The target is a C-type lysozyme inhibitor domain-containing protein from Aureimonas.

Target sequence, possibly one domain of the protein: MYRLFAAAILLAPVAASAAPVELDLPGQVQRTSVAYSCSDGVDRTADYINVGENSLAVVDIDGAPIVFVNVMSGSGARYAARQYVWWSKGDSVTLSDEMKTDDAPVTCTQKKA

Starting nanobody (VHH), numbered sequentially along the chain: QVQLVESVGGLVQPGDSLRLSCAASGPDSDTYAIAWFRQVPGKEREFVSHINWLGFTYYADSVEGRFTISRDSAKRTVYLQMNTLAPEDTAAYYCAALDGGPKLNRNPAYYASWGQGTLVTVSS

Computed backbone of the complex, before any changes:
Amino acid sequence: MYRLFAAAILLAPVAASAAPVELDLPGQVQRTSVAYSCSDGVDRTADYINVGENSLAVVDIDGAPIVFVNVMSGSGARYAARQYVWWSKGDSVTLSDEMKTDDAPVTCTQKKA
Amino acid sequence: QVQLVESVGGLVQPGDSLRLSCAASGPDSDTYAIAWFRQVPGKEREFVSHINWLGFTYYADSVEGRFTISRDSAKRTVYLQMNTLAPEDTAAYYCAALDGGPKLNRNPAYYASWGQGTLVTVSS
């Protein structure tokens, strides 16, 4: 009397690999990361990326990296993404939510190495 | 406003080197982007080089490989090292400051503060 072994096939979830998005922009890429200590107790890193005429900042918002685009400002460097503004001047940054104009912005100061 | 003072220029021979400096003073002066422009009499100001507050650098095609811009943030000074000078480099050199300029800006109209200018003459 032969007992058939039923092999249980354990299907592991296939981890989706993230594919990079490439932008074919003219010019030399220049990139640096700056670490900040912020007033809300959250440490943040901004990746500043320039490619020719293009200027970006990548900053984590609520655990996700968000690409901010440099826009016009009278002072400092103003970067915008969705309702958020990342506004740097020297060692200081403010992070604000333009849909919450009554709230004080988060203030950040560059961490010295 | 930021105040800018250029070093003294000079009279040099073709192939010589010269280093210009631009000392910045005033509140938050070390956070500005600094550019060099040059002007030959009767011509428009020409973009030469730019360094932003992150240390990113840019050069006009006519000077790339010969000129180097650098910054000493502790001294609040930007330097333009000019190598392999030629007669066509003869001009008045100006430094200019732009607040909030993380990217290259070649247009002199965006620069709010300017030095007095310094003459560089390369003999022909």

Nothing here is measured: all structures and effects on binding are computed predictions.

## Variant 1

With the binder mutations Phe56 to Asn and Asp99 to Glu, affinity is expected to fall sharply relative to the template (the best design so far, here the starting nanobody). No reliable binding mode emerges. In the template, Phe56 in CDR2 rests against target Gln30, Arg31, Thr32, Tyr48 and Asn50. Asp99 in CDR3 hydrogen-bonds to target Ser75 and the Gly76 backbone and forms a salt bridge with Lys89. Asn offers less packing surface and Glu extends the charge outward, so either could be responsible.

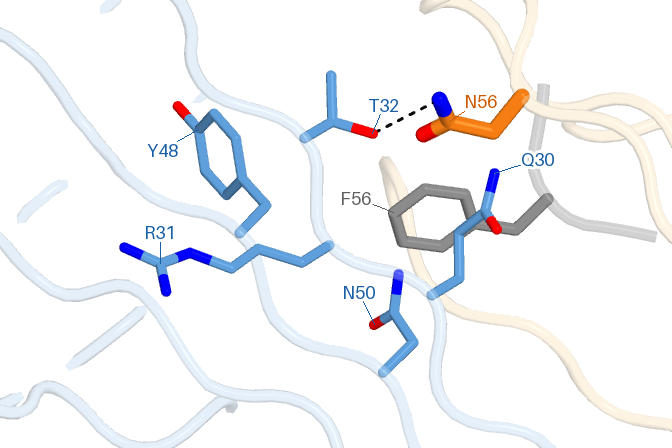
Phe56 to Asn near target Gln30, Thr32, Tyr48 and Asn50, with the old side chain gray, the new one orange and target residues blue. These views use one predicted model apiece and draw its polar contacts as dashes; the text goes by what most predictions agree on, which may be fewer bonds.

## Variant 2

After Gly100 to Tyr, Gly101 to Leu and Pro102 to Ile, all in CDR3, predicted affinity is lower. Pro102 packs against target Asn70, Ala77 and Tyr79 and makes a backbone hydrogen bond to Asn50, whereas Ile102 here only grazes Asn50. Tyr100 and Leu101 add no firm contact. Replacing two flexible glycines and a rigid proline together may reshape the loop.

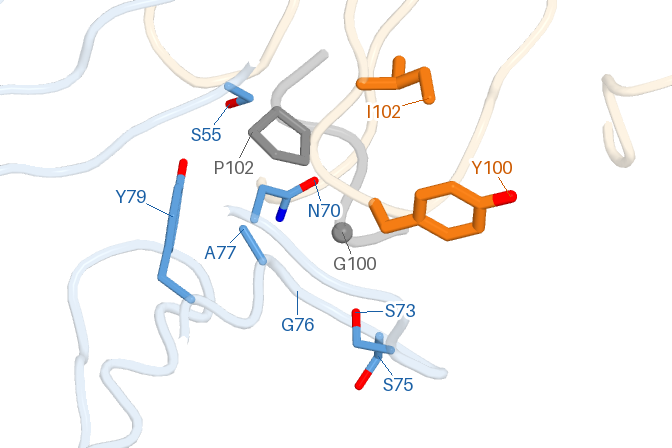
Pro102 to Ile and Gly100 to Tyr near target Asn70, Gly76, Ala77 and Tyr79.

## Variant 3

For Thr57 to Leu with Asp99 to Pro, the prediction is weaker binding. Leu57 in CDR2 keeps the hydrogen bond to target Gln30, which uses the binder's backbone. Pro99, with neither a carboxylate nor a backbone NH, loses the contacts with target Ser75, Gly76 and Lys89, making it the likelier cause.

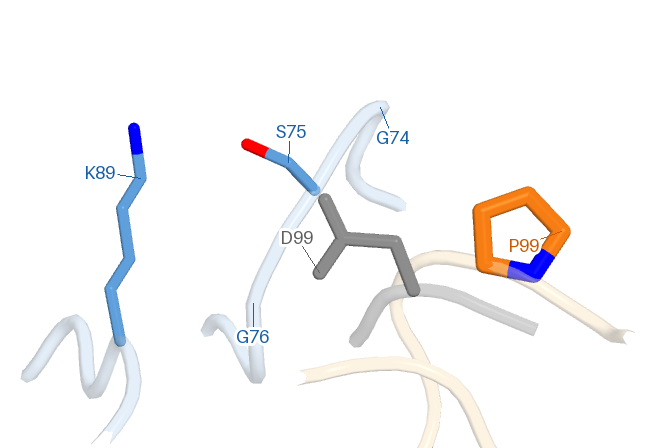
Asp99 to Pro near target Ser75, Gly76 and Lys89.

## Variant 4

With Ala33 to Ser in CDR1 and Asn105 to Ser in CDR3, affinity is expected to decrease. Neither position contacts the target consistently, before or after, so the effect appears indirect. Binder Leu54 loses target Thr32, and Asp99 loses its bonds to target Ser75 and Lys89. New packing against target Gly52 and Glu53 apparently does not compensate.

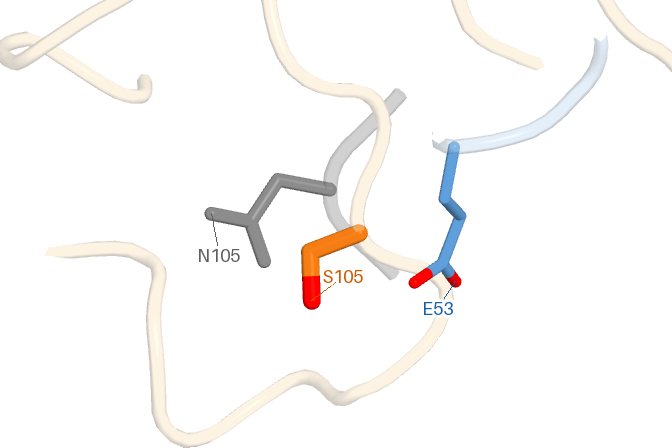
Asn105 to Ser near target Glu53.

## Variant 5

After Phe56 to Tyr, Thr57 to Tyr and Asp99 to Gln, predicted affinity is much lower. The complex is too uncertain to assign contacts. The added hydroxyl at 56 may crowd the site around target Thr32 and Tyr48, and neutral Gln99 cannot form a salt bridge with target Lys89. Neither effect is separable from the added bulk at 57.

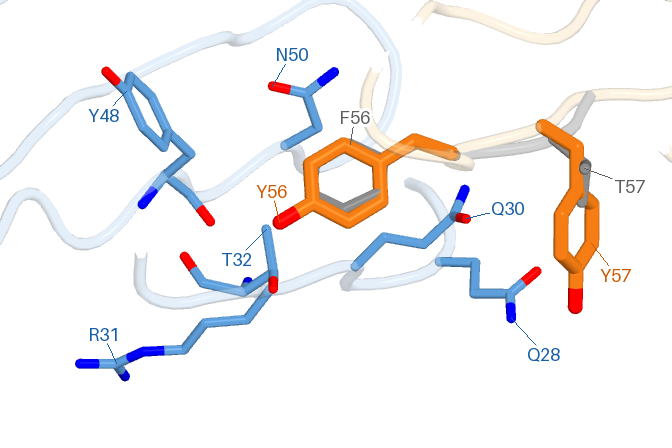
Phe56 to Tyr and Thr57 to Tyr, laid onto the template's pose, near target Gln30, Thr32, Tyr48 and Asn50.

## Variant 6

For Leu54 to Arg, Gly101 to Ser and Arg106 to Lys, modelled binding is sharply down. The nanobody finds no dependable position on the target. Leu54 in CDR2 ordinarily lies against target Thr32 and Tyr48, where a charged group may fit poorly. Lys106 in CDR3 retains the charge that pairs with target Glu53 but has a shorter reach, and Ser101 may restrict the loop.

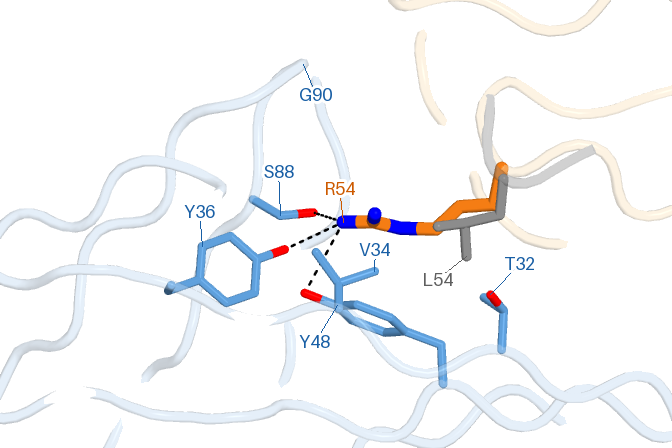
Leu54 to Arg near target Thr32, Val34 and Tyr48.

## Variant 7

With Gly100 to Tyr and Leu104 to Val in CDR3, affinity is expected to stay about the same, and the template is retained. Tyr100 packs against target Gly74, while Val104 gives up only a marginal contact with target Glu53. Binder Asp99 trades its earlier hydrogen bonds for a backbone-to-backbone bond with target Gly76. This tolerance suggests that Tyr100 alone does not explain variant 2.

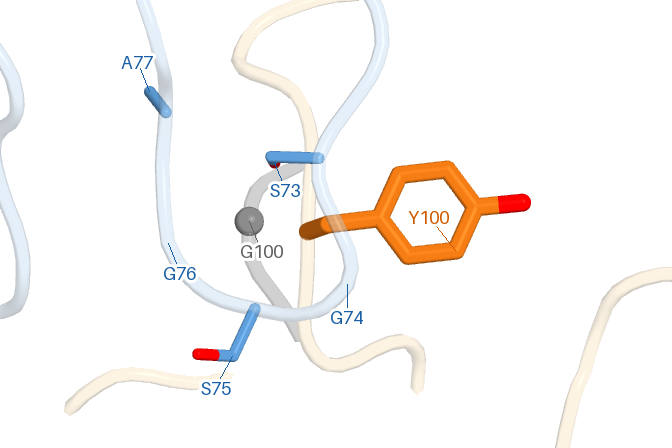
Gly100 to Tyr near target Ser73, Gly74, Ser75 and Gly76.

## Variant 8

After Asp30 to Ser and Thr57 to His, predicted affinity is higher, and this variant becomes the template. Binder Asp30 in CDR1 has no stable contact, whereas Ser30 hydrogen-bonds to the backbone of target Gly90 and Asp91 and to the Asp91 side chain. Removing a negative charge near that aspartate plausibly helps. His57 preserves the backbone bond to target Gln30, and its own contribution is unresolved. The gain comes despite Asp99 losing its bonds to target Ser75 and Lys89.

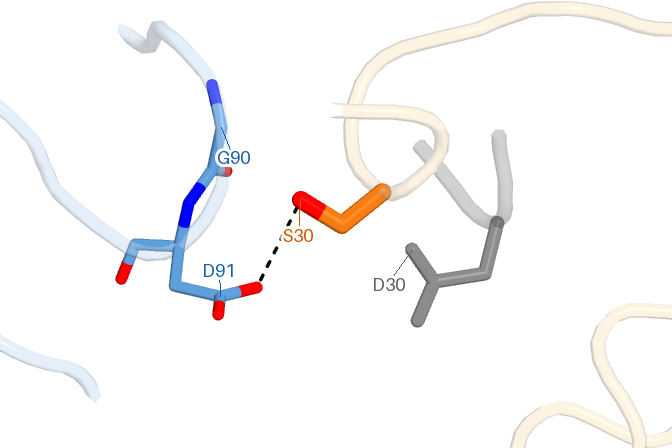
Asp30 to Ser near target Gly90 and Asp91.

## Variant 9

For Phe56 to His with Tyr58 to Leu, both in CDR2, the prediction is much stronger binding, and both are carried forward. His56 still packs against target Gln30 and Arg31, gives up Tyr48, and now hydrogen-bonds to Thr32 and Asn50. Imidazole combines a flat face with polar nitrogens, which seems to suit this polar patch. Leu58 exchanges tyrosine's hydrogen bond to target Asn50 for packing against Gly52.

The nanobody also shifts: its Trp53 reaches target Val34 and Gln110, Asp99 bonds backbone to backbone with target Gly76, and Ser30 loses its bonds to the target backbone. The gain cannot be assigned to either mutation alone.

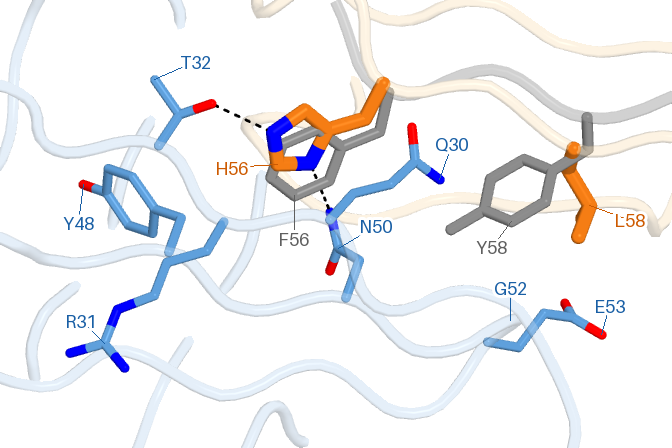
Phe56 to His and Tyr58 to Leu near target Thr32, Asn50 and Gly52.

## Variant 10

With Leu54 to Phe and Leu104 to Ile, affinity is expected to drop substantially. Phe54 keeps target Thr32 and Tyr48 and adds Val34, while neighboring binder Trp53 loses Val34 and Gln110. The larger ring may displace the tryptophan. Ile104 retains packing against target Asn50 and adds a backbone hydrogen bond to Ser55, so its contacts show no obvious defect.

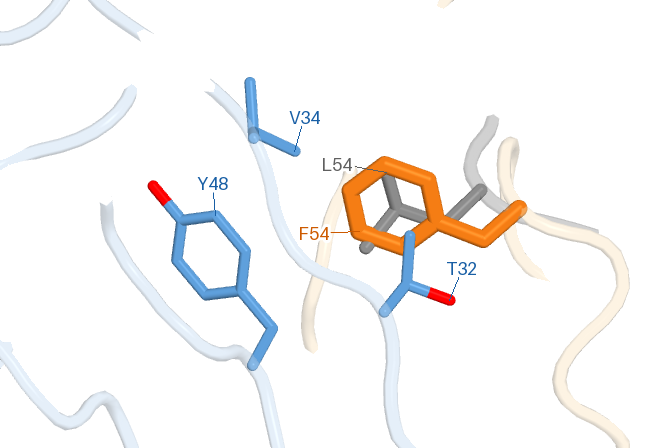
Leu54 to Phe near target Thr32, Val34 and Tyr48.

## Variant 11

After Asp99 to Pro and Arg106 to Ala, predicted affinity is far lower. Pro99 loses the backbone hydrogen bond with target Gly76, consistent with its missing NH. Ala106 is too short and lacks the charge to maintain the packing and salt bridge with target Glu53. Two CDR3 attachments thus disappear together, and binder Trp53 again loses target Val34 and Gln110.

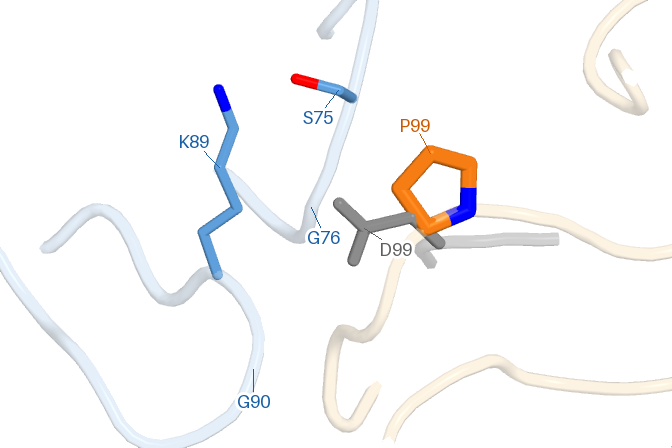
Asp99 to Pro near target Ser75 and Gly76.

## Variant 12

For His57 to Gly, Gly101 to Pro and Lys103 to Asp, modelled binding is greatly reduced. No credible complex is obtained. Lys103 in CDR3 normally packs against target Asn70 and Ala77; Asp is shorter and places a negative charge near target Glu53. Gly57 may also loosen CDR2, and Pro101 may distort CDR3.

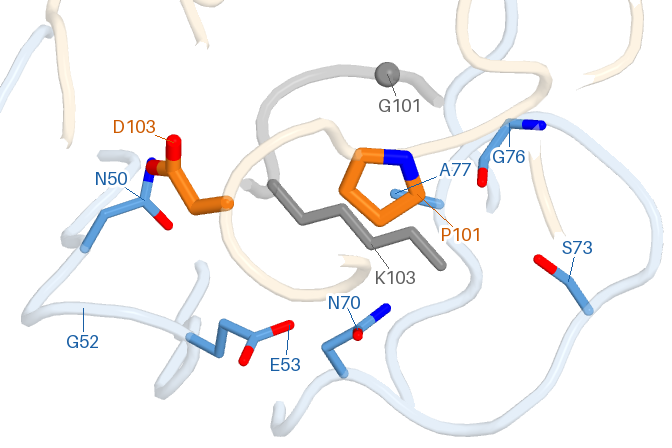
Lys103 to Asp and Gly101 to Pro, laid onto the template's pose, near target Glu53, Asn70, Gly76 and Ala77.

## Variant 13

With Trp53 to Arg and Lys103 to Tyr, a large decrease in affinity is expected. Arg53 replaces packing against target Val34 and Gln110 with hydrogen bonds to Gly90 and Gln110 and a salt bridge with Asp91. Tyr103 keeps target Asn70 and Ala77. These contacts do not explain the decline, although exposed polar bonds often repay little of the cost of shedding water.

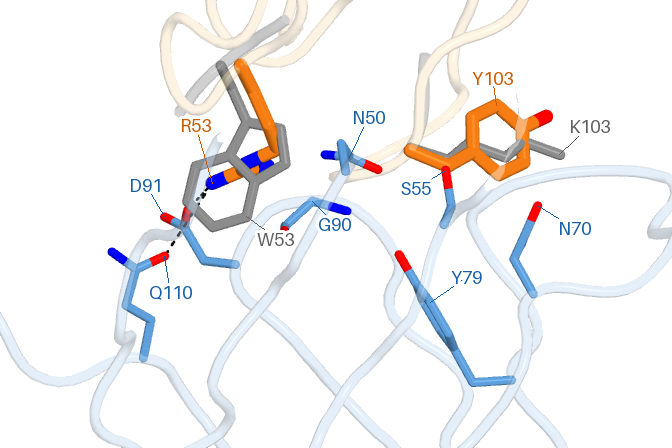
Lys103 to Tyr and Trp53 to Arg near target Asn70, Gly90, Asp91 and Gln110.

## Variant 14

After Leu54 to Phe and His56 to Phe, predicted affinity is much lower. Phe56 regains packing against target Tyr48 but cannot hydrogen-bond to Thr32 or Asn50. Phe54 moves from target Thr32 toward Val34, which binder Trp53 loses. The result fits a preference for His56, but Phe54 also appears in variant 10 and could account for the decline.

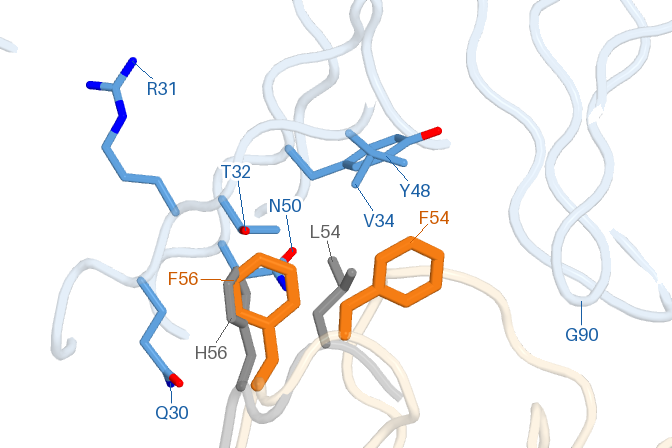
His56 to Phe and Leu54 to Phe near target Thr32, Val34, Tyr48 and Asn50.

## Variant 15

For Thr31 to Tyr, Gly101 to Ala and Pro102 to Ile, the prediction is stronger binding, and all three enter the template. Thr31 in CDR1 packs only against target Gly90; the longer Tyr31 also covers Asp91 and hydrogen-bonds to Gln110. Ala101 merely brushes target Gly76. Ile102 loses target Ser88 but keeps hydrophobic packing against Tyr48, Ala77 and Tyr79, along with the backbone bond to Asn50. Its poor contact in variant 2 therefore seems to depend on context.

Elsewhere, binder Lys103 gains a salt bridge with target Glu53 and His57 a further bond to target Gln30, while Trp53 and Leu58 lose their packing. Tyr31 is a plausible contributor, but no mutation is isolated.

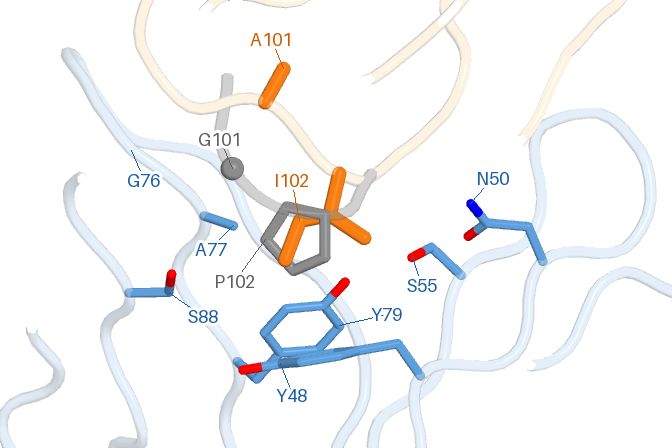
Pro102 to Ile and Gly101 to Ala near target Tyr48, Asn50, Ala77 and Tyr79.

## Variant 16

With Asp99 to Met and Ala101 to Asn, affinity is expected to fall steeply. The binding mode is unresolved. Asp99 packs against target Ser75 and bonds to Gly76 through the backbone. Met could in principle keep that bond, so its longer nonpolar side chain, or the extra bulk at 101, may disturb the loop's fit.

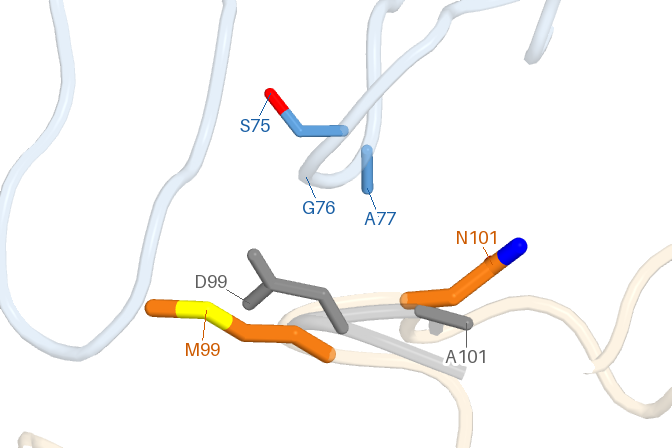
Asp99 to Met and Ala101 to Asn near target Ser75, Gly76 and Ala77.

## Variant 17

After Asn52 to Gln in CDR2, Gly100 to Ser and Arg106 to His, predicted affinity is far lower. No trustworthy placement is found. Binder Asn52 and Gly100 make only glancing contacts, whereas Arg106 holds target Glu53 through packing, a backbone hydrogen bond and a salt bridge. Shorter, mostly neutral histidine is unlikely to reproduce all of these, making it the leading suspect.

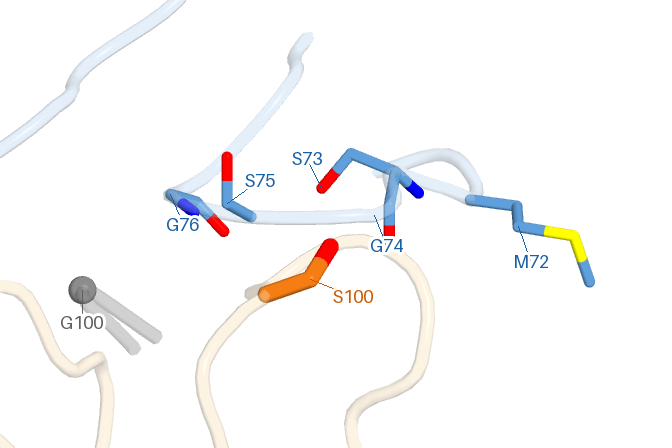
Gly100 to Ser, laid onto the template's pose, near target Ser73, Gly74, Ser75 and Gly76.

## Variant 18

For Gly100 to Leu with Lys103 to His, modelled binding is sharply down. Leu100 gains packing against target Lys89. His103 contacts target Asn70 and Ala77 but loses Ser55 and the Glu53 salt bridge, and binder Ile102 loses target Tyr79. Since variant 7 tolerates bulk at 100, albeit on an earlier template, losing the lysine is the likelier cause.

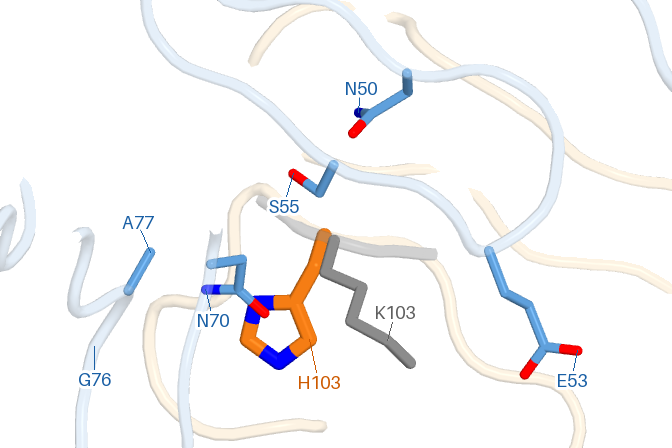
Lys103 to His near target Glu53, Ser55, Asn70 and Ala77.

## Variant 19

With His56 to Tyr and His57 to Gln, affinity is expected to be greatly reduced. The complex is too poorly defined to show new contacts. Tyrosine's hydroxyl lies farther out than histidine's nitrogens and may miss target Thr32 and Asn50, while Gln57 may alter the bonding to target Gln30. Variant 5 also pairs Tyr56 with a change at 57, so the two effects remain entangled.

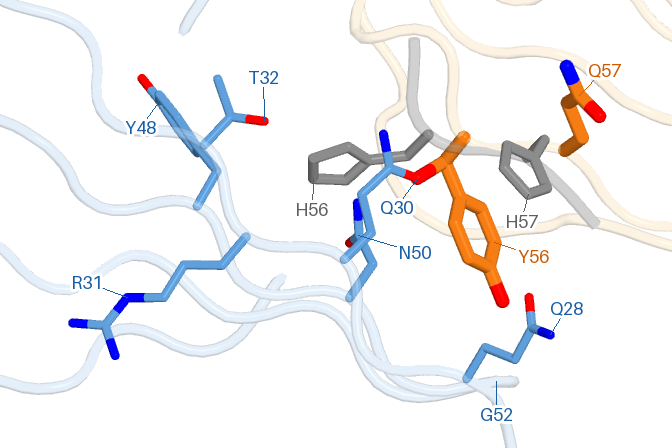
His56 to Tyr and His57 to Gln, laid onto the template's pose, near target Gln30, Thr32 and Asn50.

## Final design and target preferences

Variant 15 is the best overall, with a confidently modelled interface and much stronger predicted binding than the starting nanobody. It carries Asp30 to Ser, Thr31 to Tyr, Phe56 to His, Thr57 to His, Tyr58 to Leu, Gly101 to Ala and Pro102 to Ile.

Final sequence: QVQLVESVGGLVQPGDSLRLSCAASGPDSSYYAIAWFRQVPGKEREFVSHINWLGHHLYADSVEGRFTISRDSAKRTVYLQMNTLAPEDTAAYYCAALDGAIKLNRNPAYYASWGQGTLVTVSS

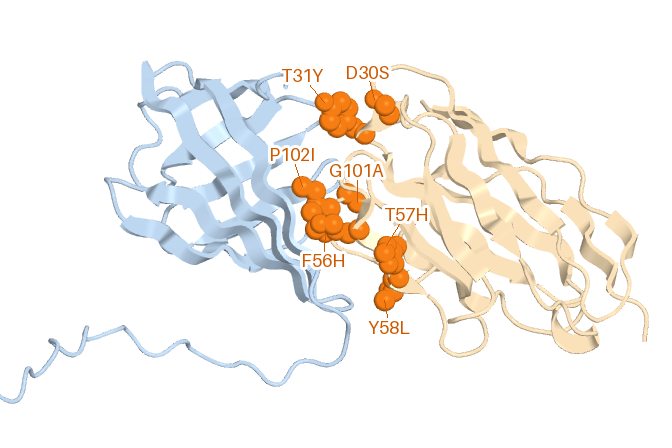
The final complex, with the target pale blue, the binder pale orange and side chains that differ from the start as orange spheres.

In CDR1, the predictions favor a long aromatic hydrogen-bonding residue at 31 to reach target Gly90, Asp91 and Gln110, with neutral Ser at 30. In CDR2, they favor a medium aliphatic residue at 54 against target Thr32 and Tyr48, and a compact polar ring at 56 that bonds to Thr32 and Asn50. His57 secures target Gln30, partly through its backbone.

In CDR3, they favor Asp99 beside target Ser75 and Gly76, a small residue at 101, and a hydrophobic residue at 102 against target Tyr48, Ala77 and Tyr79. Leu104 packs against target Asn50, and the long, positive Lys103 and Arg106 both pair with target Glu53.

The predictions argue against Phe or Arg at 54, Tyr or Asn at 56, anything larger than Ala at 101, and replacing Trp53, Asp99, Lys103 or Arg106. Because every variant combines mutations, these preferences are inferences from the combinations tested.